Substitutions in a minibinder against a Ruminococcus AIG2-like protein

The binder covers a mostly helical surface, with adjoining loops, toward the C-terminal end of the target sequence, where nonpolar side chains lie among acidic and amide groups. The target is a gamma-glutamylcyclotransferase AIG2-like domain-containing protein from Ruminococcus, possibly just one domain of it.

Target sequence: MSKKILYAAYGSNINLEQMAYRCPNSTVAGTAMLKGYELQFRHHATVEQNADAEVPVLLWELDSQDERFLDKYEGWPKYYRKESITLELNGESVEAMVYIMNGDRPLESPTAQYYDIIEQGYRENGLNTSYLETALAEAIQSENLEMNEEMQIGFDMIY

Starting 64-residue minibinder: MTTEEKIAALQEKLAFNQKVRDENKEGKRSSGNGETYLKVKIAVYNQLIAMTKAMIARLKAKLQ

In silico complex, binder last:
């Protein structure tokens, strides 16, 4: 019995070395774009629905044991939930599982080490790092809101 | 707050943001290999600095 599922990674599990450790039986199925979602950092990576956005993903084929390992790593179901999403892989419509963070954690920049792991994953899989850089910039900006109360007033004055 | 008080507060924020940016240019706040991470952080702080300078200039113009 070797039933496999597709899993869409947008964070540290894009990194091939990290996934080789976490899911030793997994294999790369290809890259795709998760349309209608935006990448965010809330200390760890997540995605949120946004009709005008998209997120590059690396698709993995997982067996049931690999999925159980990932569930533990992701803190499912408490920290992350699973959703089924549809995306296009090599011209074909496919269904994949994605982990999405639960709750209302604020936007918050990741550690430099965590970010570097994801960036390395992007580069080794040919993904456009501009999506990653945008998510980081937004997190840094957002986590400084309390420090920028006078800046908030100034935003209104600029426009 | 008076216009003068708003200017003083913004000048203090500007100085702090410039200090943070300069420290990140020298890698003092870095905890890893994050050259790209530091570049993005510096770019965000440069934007905050520019906006703060623009707000200060507009408020000073109101004082004539």
């Amino acid at each position: 019995m070797s039933k496999k599922i597709l899993y869409a990674a947008y964070g540290s599990n894009i990194n091939l070395e990290q996934m080789a450790y976490r899911c030793p039986n997994s294999t790369v199925a290809g890259t795709a774009m998760l349309k209608g979602y935006e990448l965010q950092f809330r200390h760890h990576a997540t995605v949120e629905q946004n009709a005008d956005a998209e997120v590059p993903v690396l698709l993995w084929e997982l067996d049931s044991q690999d999925e159980r390992f990932l569930d533990k790593y992701e803190g499912w179901p408490k920290y992350y939930r699973k959703e089924s999403i549809t995306l296009e892989l090599n011209g074909e419509s496919v269904e994949a599982m994605v982990y999405i963070m639960n709750g209302d954690r604020p936007l918050e920049s990741p550690t430099a080490q965590y970010y570097d792991i994801i960036e390395q994953g992007y580069r080794e899989n040919g993904l456009n790092t501009s999506y990653l850089e945008t998510a980081l910039a937004e997190a840094i900006q957002s986590e400084n809101l309390e420090m920028n109360e006078e800046m908030q007033i100034g935003f209104d004055m600029i426009y | 707050m008076t216009t003068e008080e708003k200017i003083a507060a913004l000048q203090e924020k500007l100085a702090f943001n410039q200090k943070v940016r300069d420290e990140n240019k020298e890698g003092k706040r870095s905890s890893g290999n994050g050259e790209t991470y530091l570049k993005v952080k510096i770019a965000v702080y440069n934007q905050l600095i520019a906006m703060t300078k623009a707000m200060i200039a507009r408020l000073k113009a109101k004082l004539q």

All structures and outcomes here are computed from models of the interface, not measured. Each step is compared with the parent sequence, meaning the best design up to that point.

1. What does Y37I do in the binder's second helix? It is disfavored by the calculation. Y37 hydrogen-bonds to the backbone of target P110 and rests against P110, T111, A112, Y115 and L136. The variant cannot be placed reliably, perhaps because isoleucine has neither the ring's reach nor its hydroxyl.

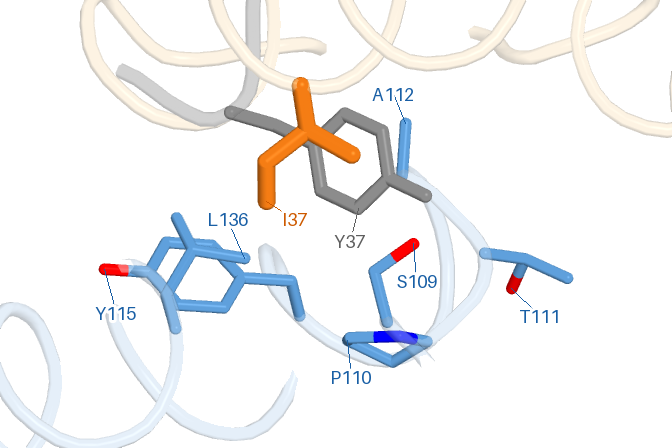
Y37I is shown near target P110, Y115 and L136, with the old side chain gray, the new one orange and target residues blue. Only one of the repeated predictions is pictured each time, with dashes for its possible hydrogen bonds; the text follows the consensus of the predictions, so the two can differ.

2. How do N33K in the binder's loop and M55A in its second helix fare together? The calculation strongly favors the pair, and both enter the parent sequence. N33 only grazes target D116, while M55 lies against target M151 and G154; neither replacement makes a steady contact. The binder shifts, gaining salt bridges from K6 to target E150 and K39 to target E133, plus a hydrogen bond from K13 to target N144, although Y37 stops packing against target P110. The new seating may explain the gain, but neither substitution can be credited alone.

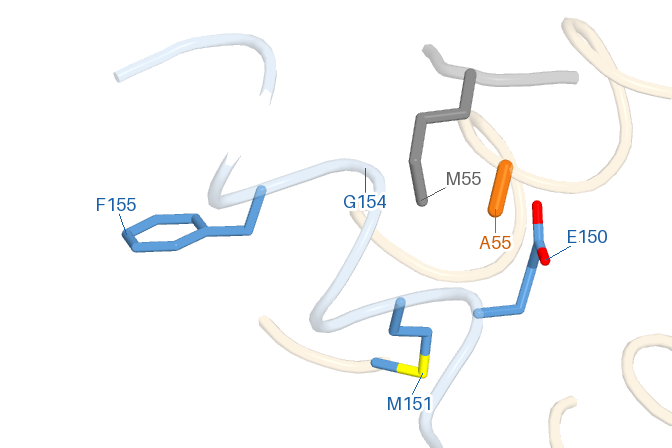
M55A is shown with target E150, M151, G154 and F155.

3. What happens with V44A in the second helix? This step is strongly disfavored. V44 sits against target A137, I140 and Q141, and with alanine no dependable complex emerges. Removing two methyl groups probably leaves a gap against the target helix.

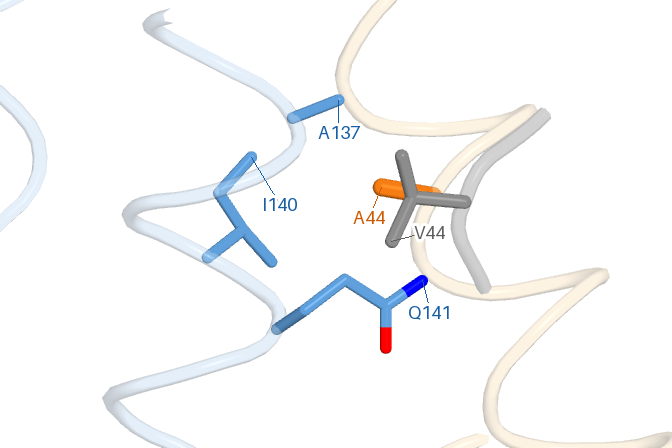
V44A appears beside target A137, I140 and Q141.

4. And Y45G, one position along? The calculation strongly disfavors it. Y45 covers target I140 and hydrogen-bonds to target N144. Glycine has no side chain for either role and tends to loosen helices, so lost contacts or a less stable helix could explain the variant's uncertain placement.

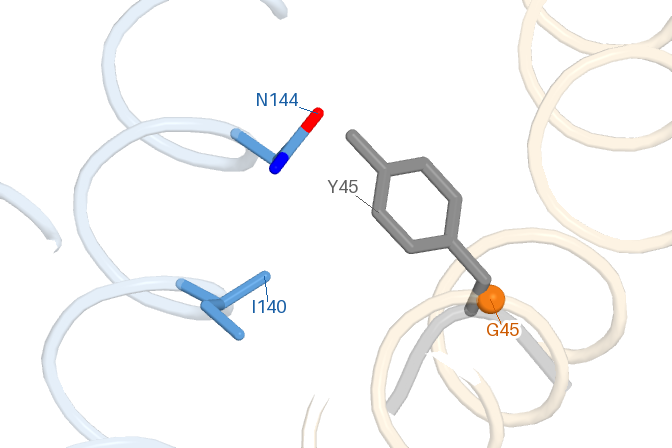
Y45G is laid onto the parent's pose near target I140 and N144.

5. What comes of pairing V40I with L59R, both in the second helix? Together they are strongly disfavored, and no binding arrangement is predicted with confidence. In the parent sequence, V40 nestles among target E133, L136 and A137, and L59 touches target E150. Isoleucine may crowd a snug site, but its effect cannot be separated from the arginine's.

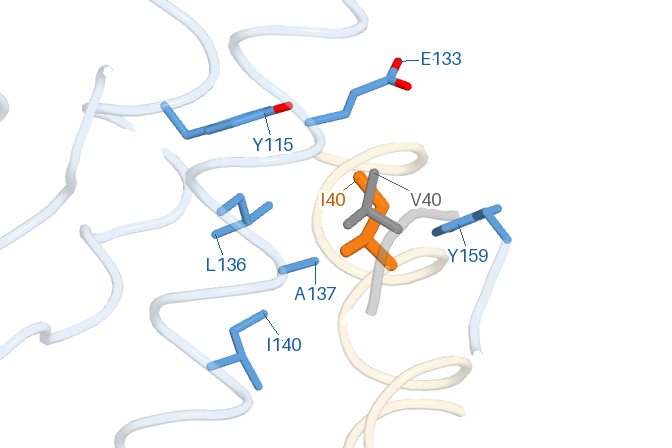
V40I is drawn with target residues including E133, L136 and A137.

6. How does the binder respond to Y37K? The substitution is strongly disfavored by the calculation. Tyrosine bonds to the backbone of target P110 and lies against T111, A112, Y115 and L136, whereas the lysine variant has no reliable position. A flexible, charged chain is probably a poor substitute for a ring in these largely nonpolar surroundings.

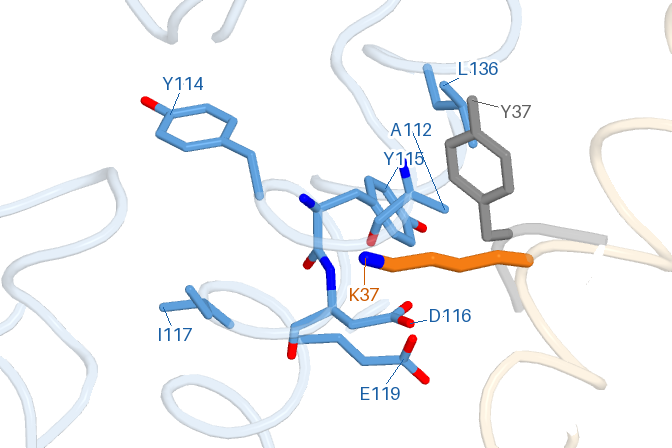
Y37K is overlaid on the parent's pose near target A112, Y115 and L136.

7. What about V40D on its own? It comes out strongly disfavored, with the binder's placement left in doubt. Aspartate would bring a negative charge to where valine meets target E133, L136 and A137. Repulsion from the glutamate and the cost of burying a charge are both plausible causes.

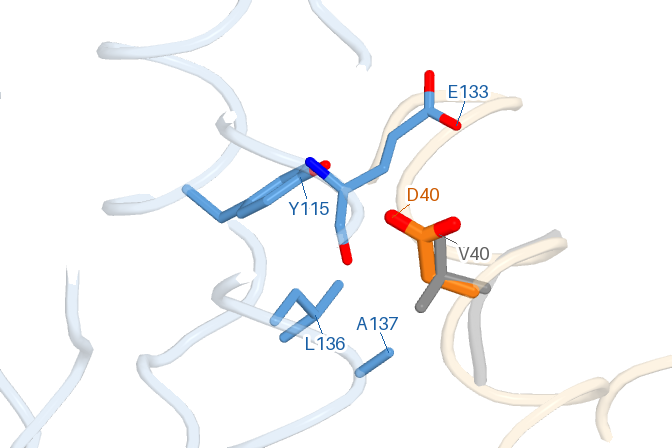
V40D is laid onto the parent's pose beside target Y115, E133, L136 and A137.

8. Turning to the first helix, what does K13T do? The calculation disfavors it. K13 hydrogen-bonds to target N144, while threonine only brushes target N148, M151 and I153, apparently too short to keep that bond. The binder moves and gains contacts, including F16 with target M147, but loses others, including the salt bridge from K6 to target E150.

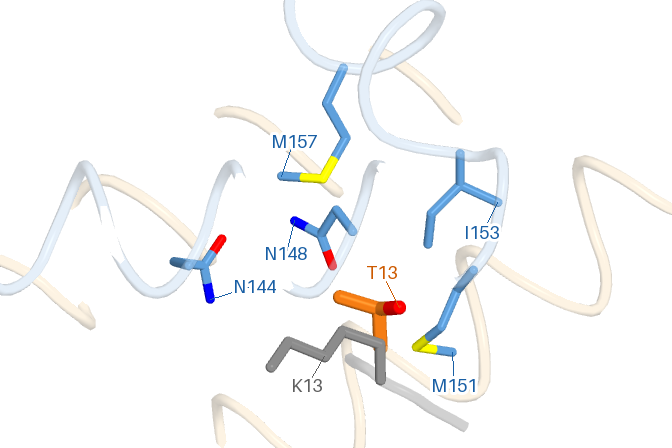
K13T is shown with target N144, N148, M151, I153 and M157.

9. Where do V44E and M51I, both in the second helix, leave the design? It is strongly disfavored, and the model offers no trustworthy complex. In the parent sequence, V44 meets target A137, I140 and Q141, and M51 meets target L145 and F155. Glutamate seems ill suited to the valine's mostly nonpolar site, though M51I may contribute too.

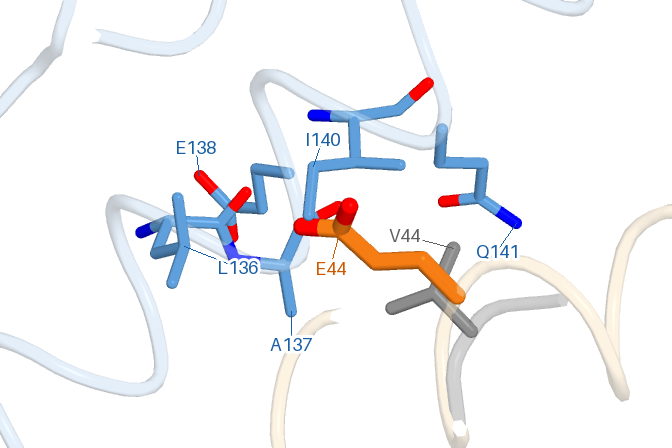
V44E is overlaid on the parent's pose near target A137, I140 and Q141.

10. What is the effect of G34K in the loop? This substitution is disfavored. G34 lightly touches target D116 and E119, but lysine settles against target A112 without forming a salt bridge to either acid. The binder also loses the hydrogen bond from T36 to target Y115 and the salt bridge from K39 to target E133, which may outweigh the added contact.

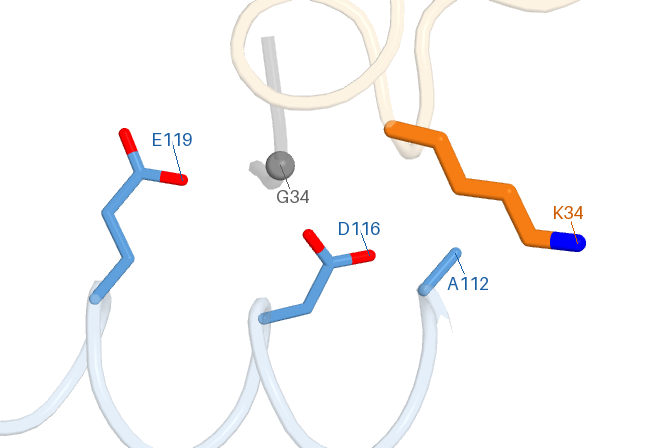
G34K appears with target A112, D116 and E119.

11. And G34H at the same position? It is strongly favored by the calculation and joins the parent sequence. Where glycine scarcely reaches the target, histidine lies against target A112, Q113 and D116 and hydrogen-bonds to D116. Binder Y37 regains its packing against target P110, although K6 and L10 lose their contacts with target E150, and T36 its bond to target Y115. Given the lysine result, the benefit probably comes from a compact ring that both fits and bonds, more than from added bulk.

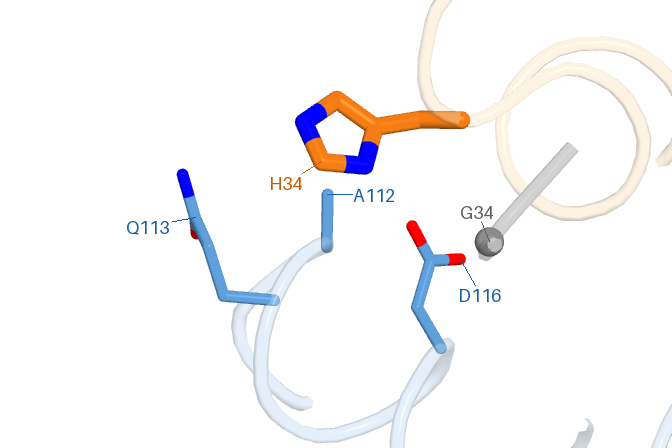
G34H is shown by target A112, Q113 and D116, with the old binder laid onto the new pose.

12. What follows from K41A in the second helix? The calculation favors it, and it is carried forward. K41 leans on target I140, which alanine hardly reaches. The binder shifts so that K6 meets target M157 and L10 meets target I153 and M157, while V44 loses target Q141 and Q47 loses a hydrogen bond to target Y159. The smaller residue may let the first helix settle against the target's nonpolar end.

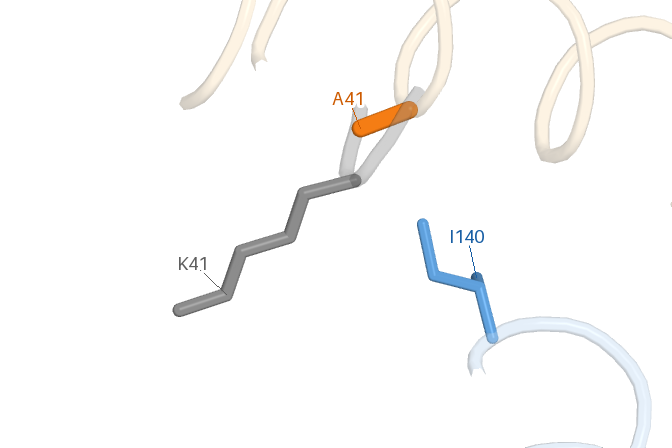
K41A is drawn beside target I140.

13. How does A55W fare in the second helix? The calculation is indifferent, so alanine stays. A55 skims target M157 and I158, and tryptophan makes fuller contact with I158. Binder K6 gains a salt bridge to target D156, but L10 loses target I158 and M51 loses target Y159, so gains and losses may cancel.

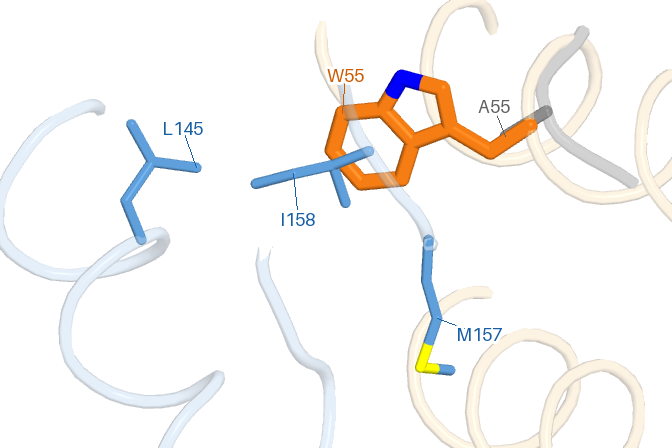
A55W is shown with target L145, M157 and I158.

14. What does Y37K do in the current parent sequence? Once again it is strongly disfavored, with no reliable placement. Here Y37 contacts target P110, T111, A112, Y115 and L136 and keeps its backbone hydrogen bond. The nearby H34 apparently cannot make up for its loss.

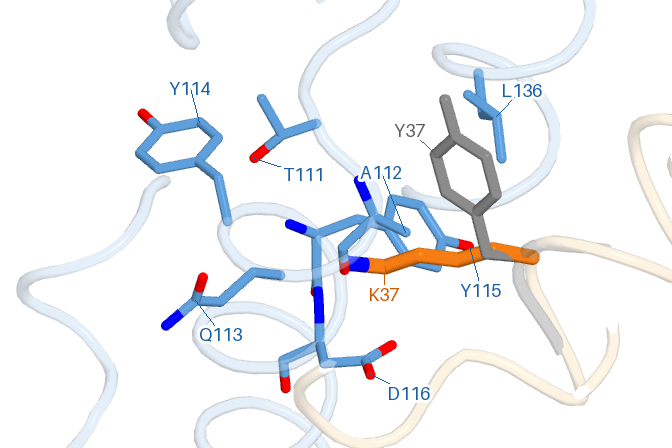
Y37K is overlaid on the current parent's pose near target T111, A112, Y115 and L136.

15. What if K13Y in the first helix accompanies T36K in the second? The pair is disfavored by the calculation. K13 now hydrogen-bonds to target N148 and to both the side chain and backbone of target N144. Tyrosine keeps the N148 bond and reaches target I158, but its bonds to N144 are gone, as is that of binder N17. K36 trades threonine's hydrogen bond to target E119 for a salt bridge, while approaching the like charge of target R123. Either substitution could be responsible.

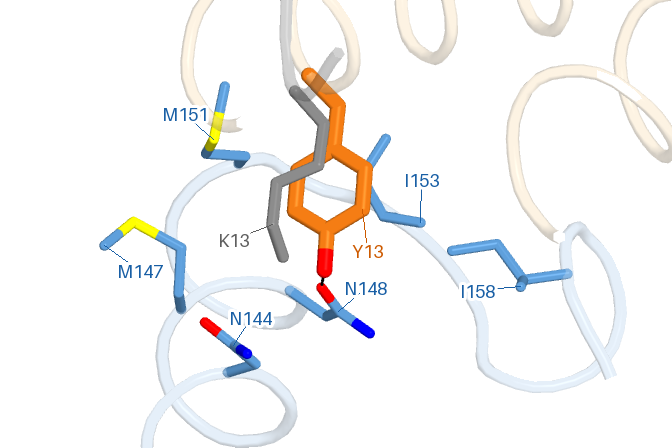
K13Y appears among target residues including N144, N148, M151 and I158.

16. How does T36E compare on its own? It is neither favored nor disfavored, and threonine is retained. Glutamate still touches target E119 but gives up the hydrogen bond and sits near the negative charges of target E119 and E133. The contacts do not explain why this costs so little.

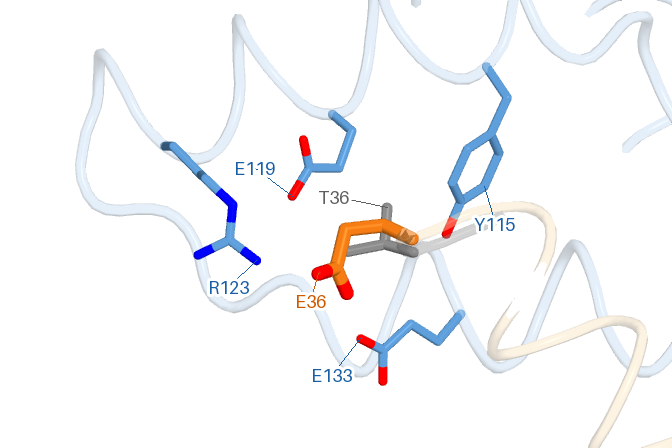
T36E is shown with target Y115, E119, R123 and E133.

17. What results from L48T in the second helix? The calculation disfavors this step. Leucine rests against target N144, and threonine keeps that contact and adds a hydrogen bond. However, the binder shifts: despite new contacts with target Q141, K6 loses target M157 and L10 loses target M157 and I158. That nonpolar packing may be worth more than the polar gains.

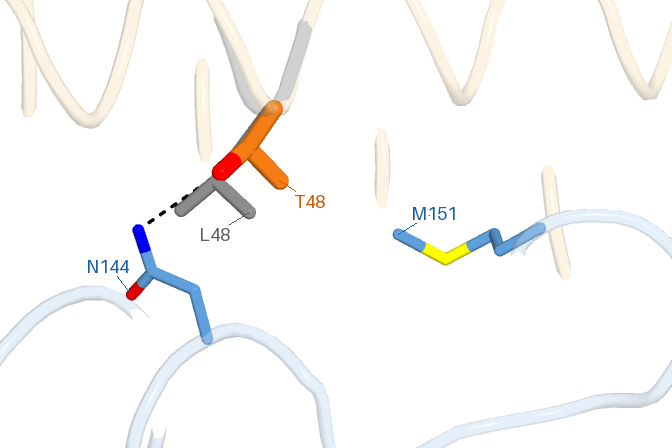
L48T is shown by target N144 and M151, with the old binder laid onto the new pose.

18. What does E12Y do in the first helix? The calculation rates it about level with the parent sequence, which keeps E12. Both side chains lie against target M151, and the ring finds no additional partner.

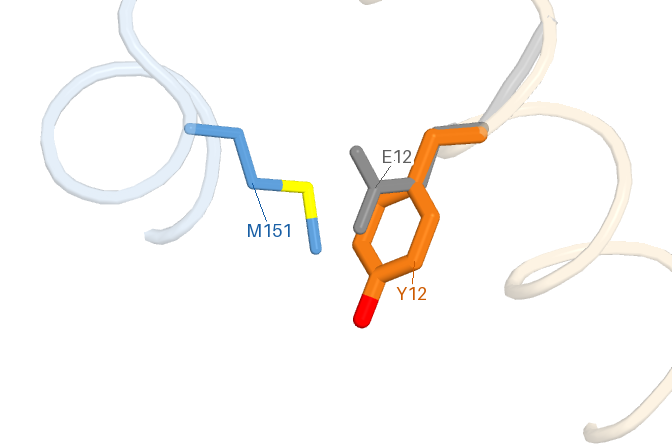
E12Y is drawn beside target M151.

The best design overall comes from step 12. It carries N33K, G34H, K41A and M55A, is strongly favored over the start, and has a confidently predicted interface.

Final sequence: MTTEEKIAALQEKLAFNQKVRDENKEGKRSSGKHETYLKVAIAVYNQLIAMTKAAIARLKAKLQ

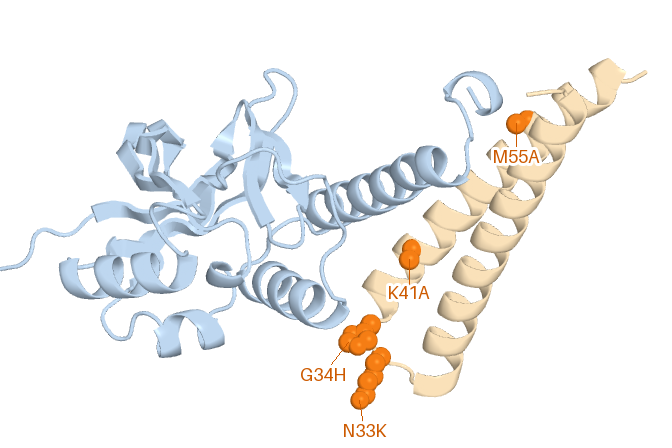
The whole final complex shows the target in pale blue and the binder in pale orange, with side chains that differ from the start as orange spheres.

For this target, the predictions favor a binder whose second helix presents tyrosine at 37, reaching the backbone of target P110, valines at 40 and 44 along target L136, A137 and I140, and tyrosine at 45 over target I140. They prefer leucine to threonine at binder position 48, and alanine to lysine at 41. In the binder's loop they favor histidine at 34, bonded to target D116. In its first helix they favor a long hydrogen-bond donor, K13, facing target N144 and N148, in an arrangement that lays L10 against target I153, M157 and I158.

The substitutions T36E, E12Y and A55W make little computed difference. The predictions argue against lysine at binder positions 34 and 37, acidic residues at 40 and probably 44, and smaller side chains at 13, 37, 44 or 45. They also suggest judging any new hydrogen bond or salt bridge by what happens across the rest of the interface.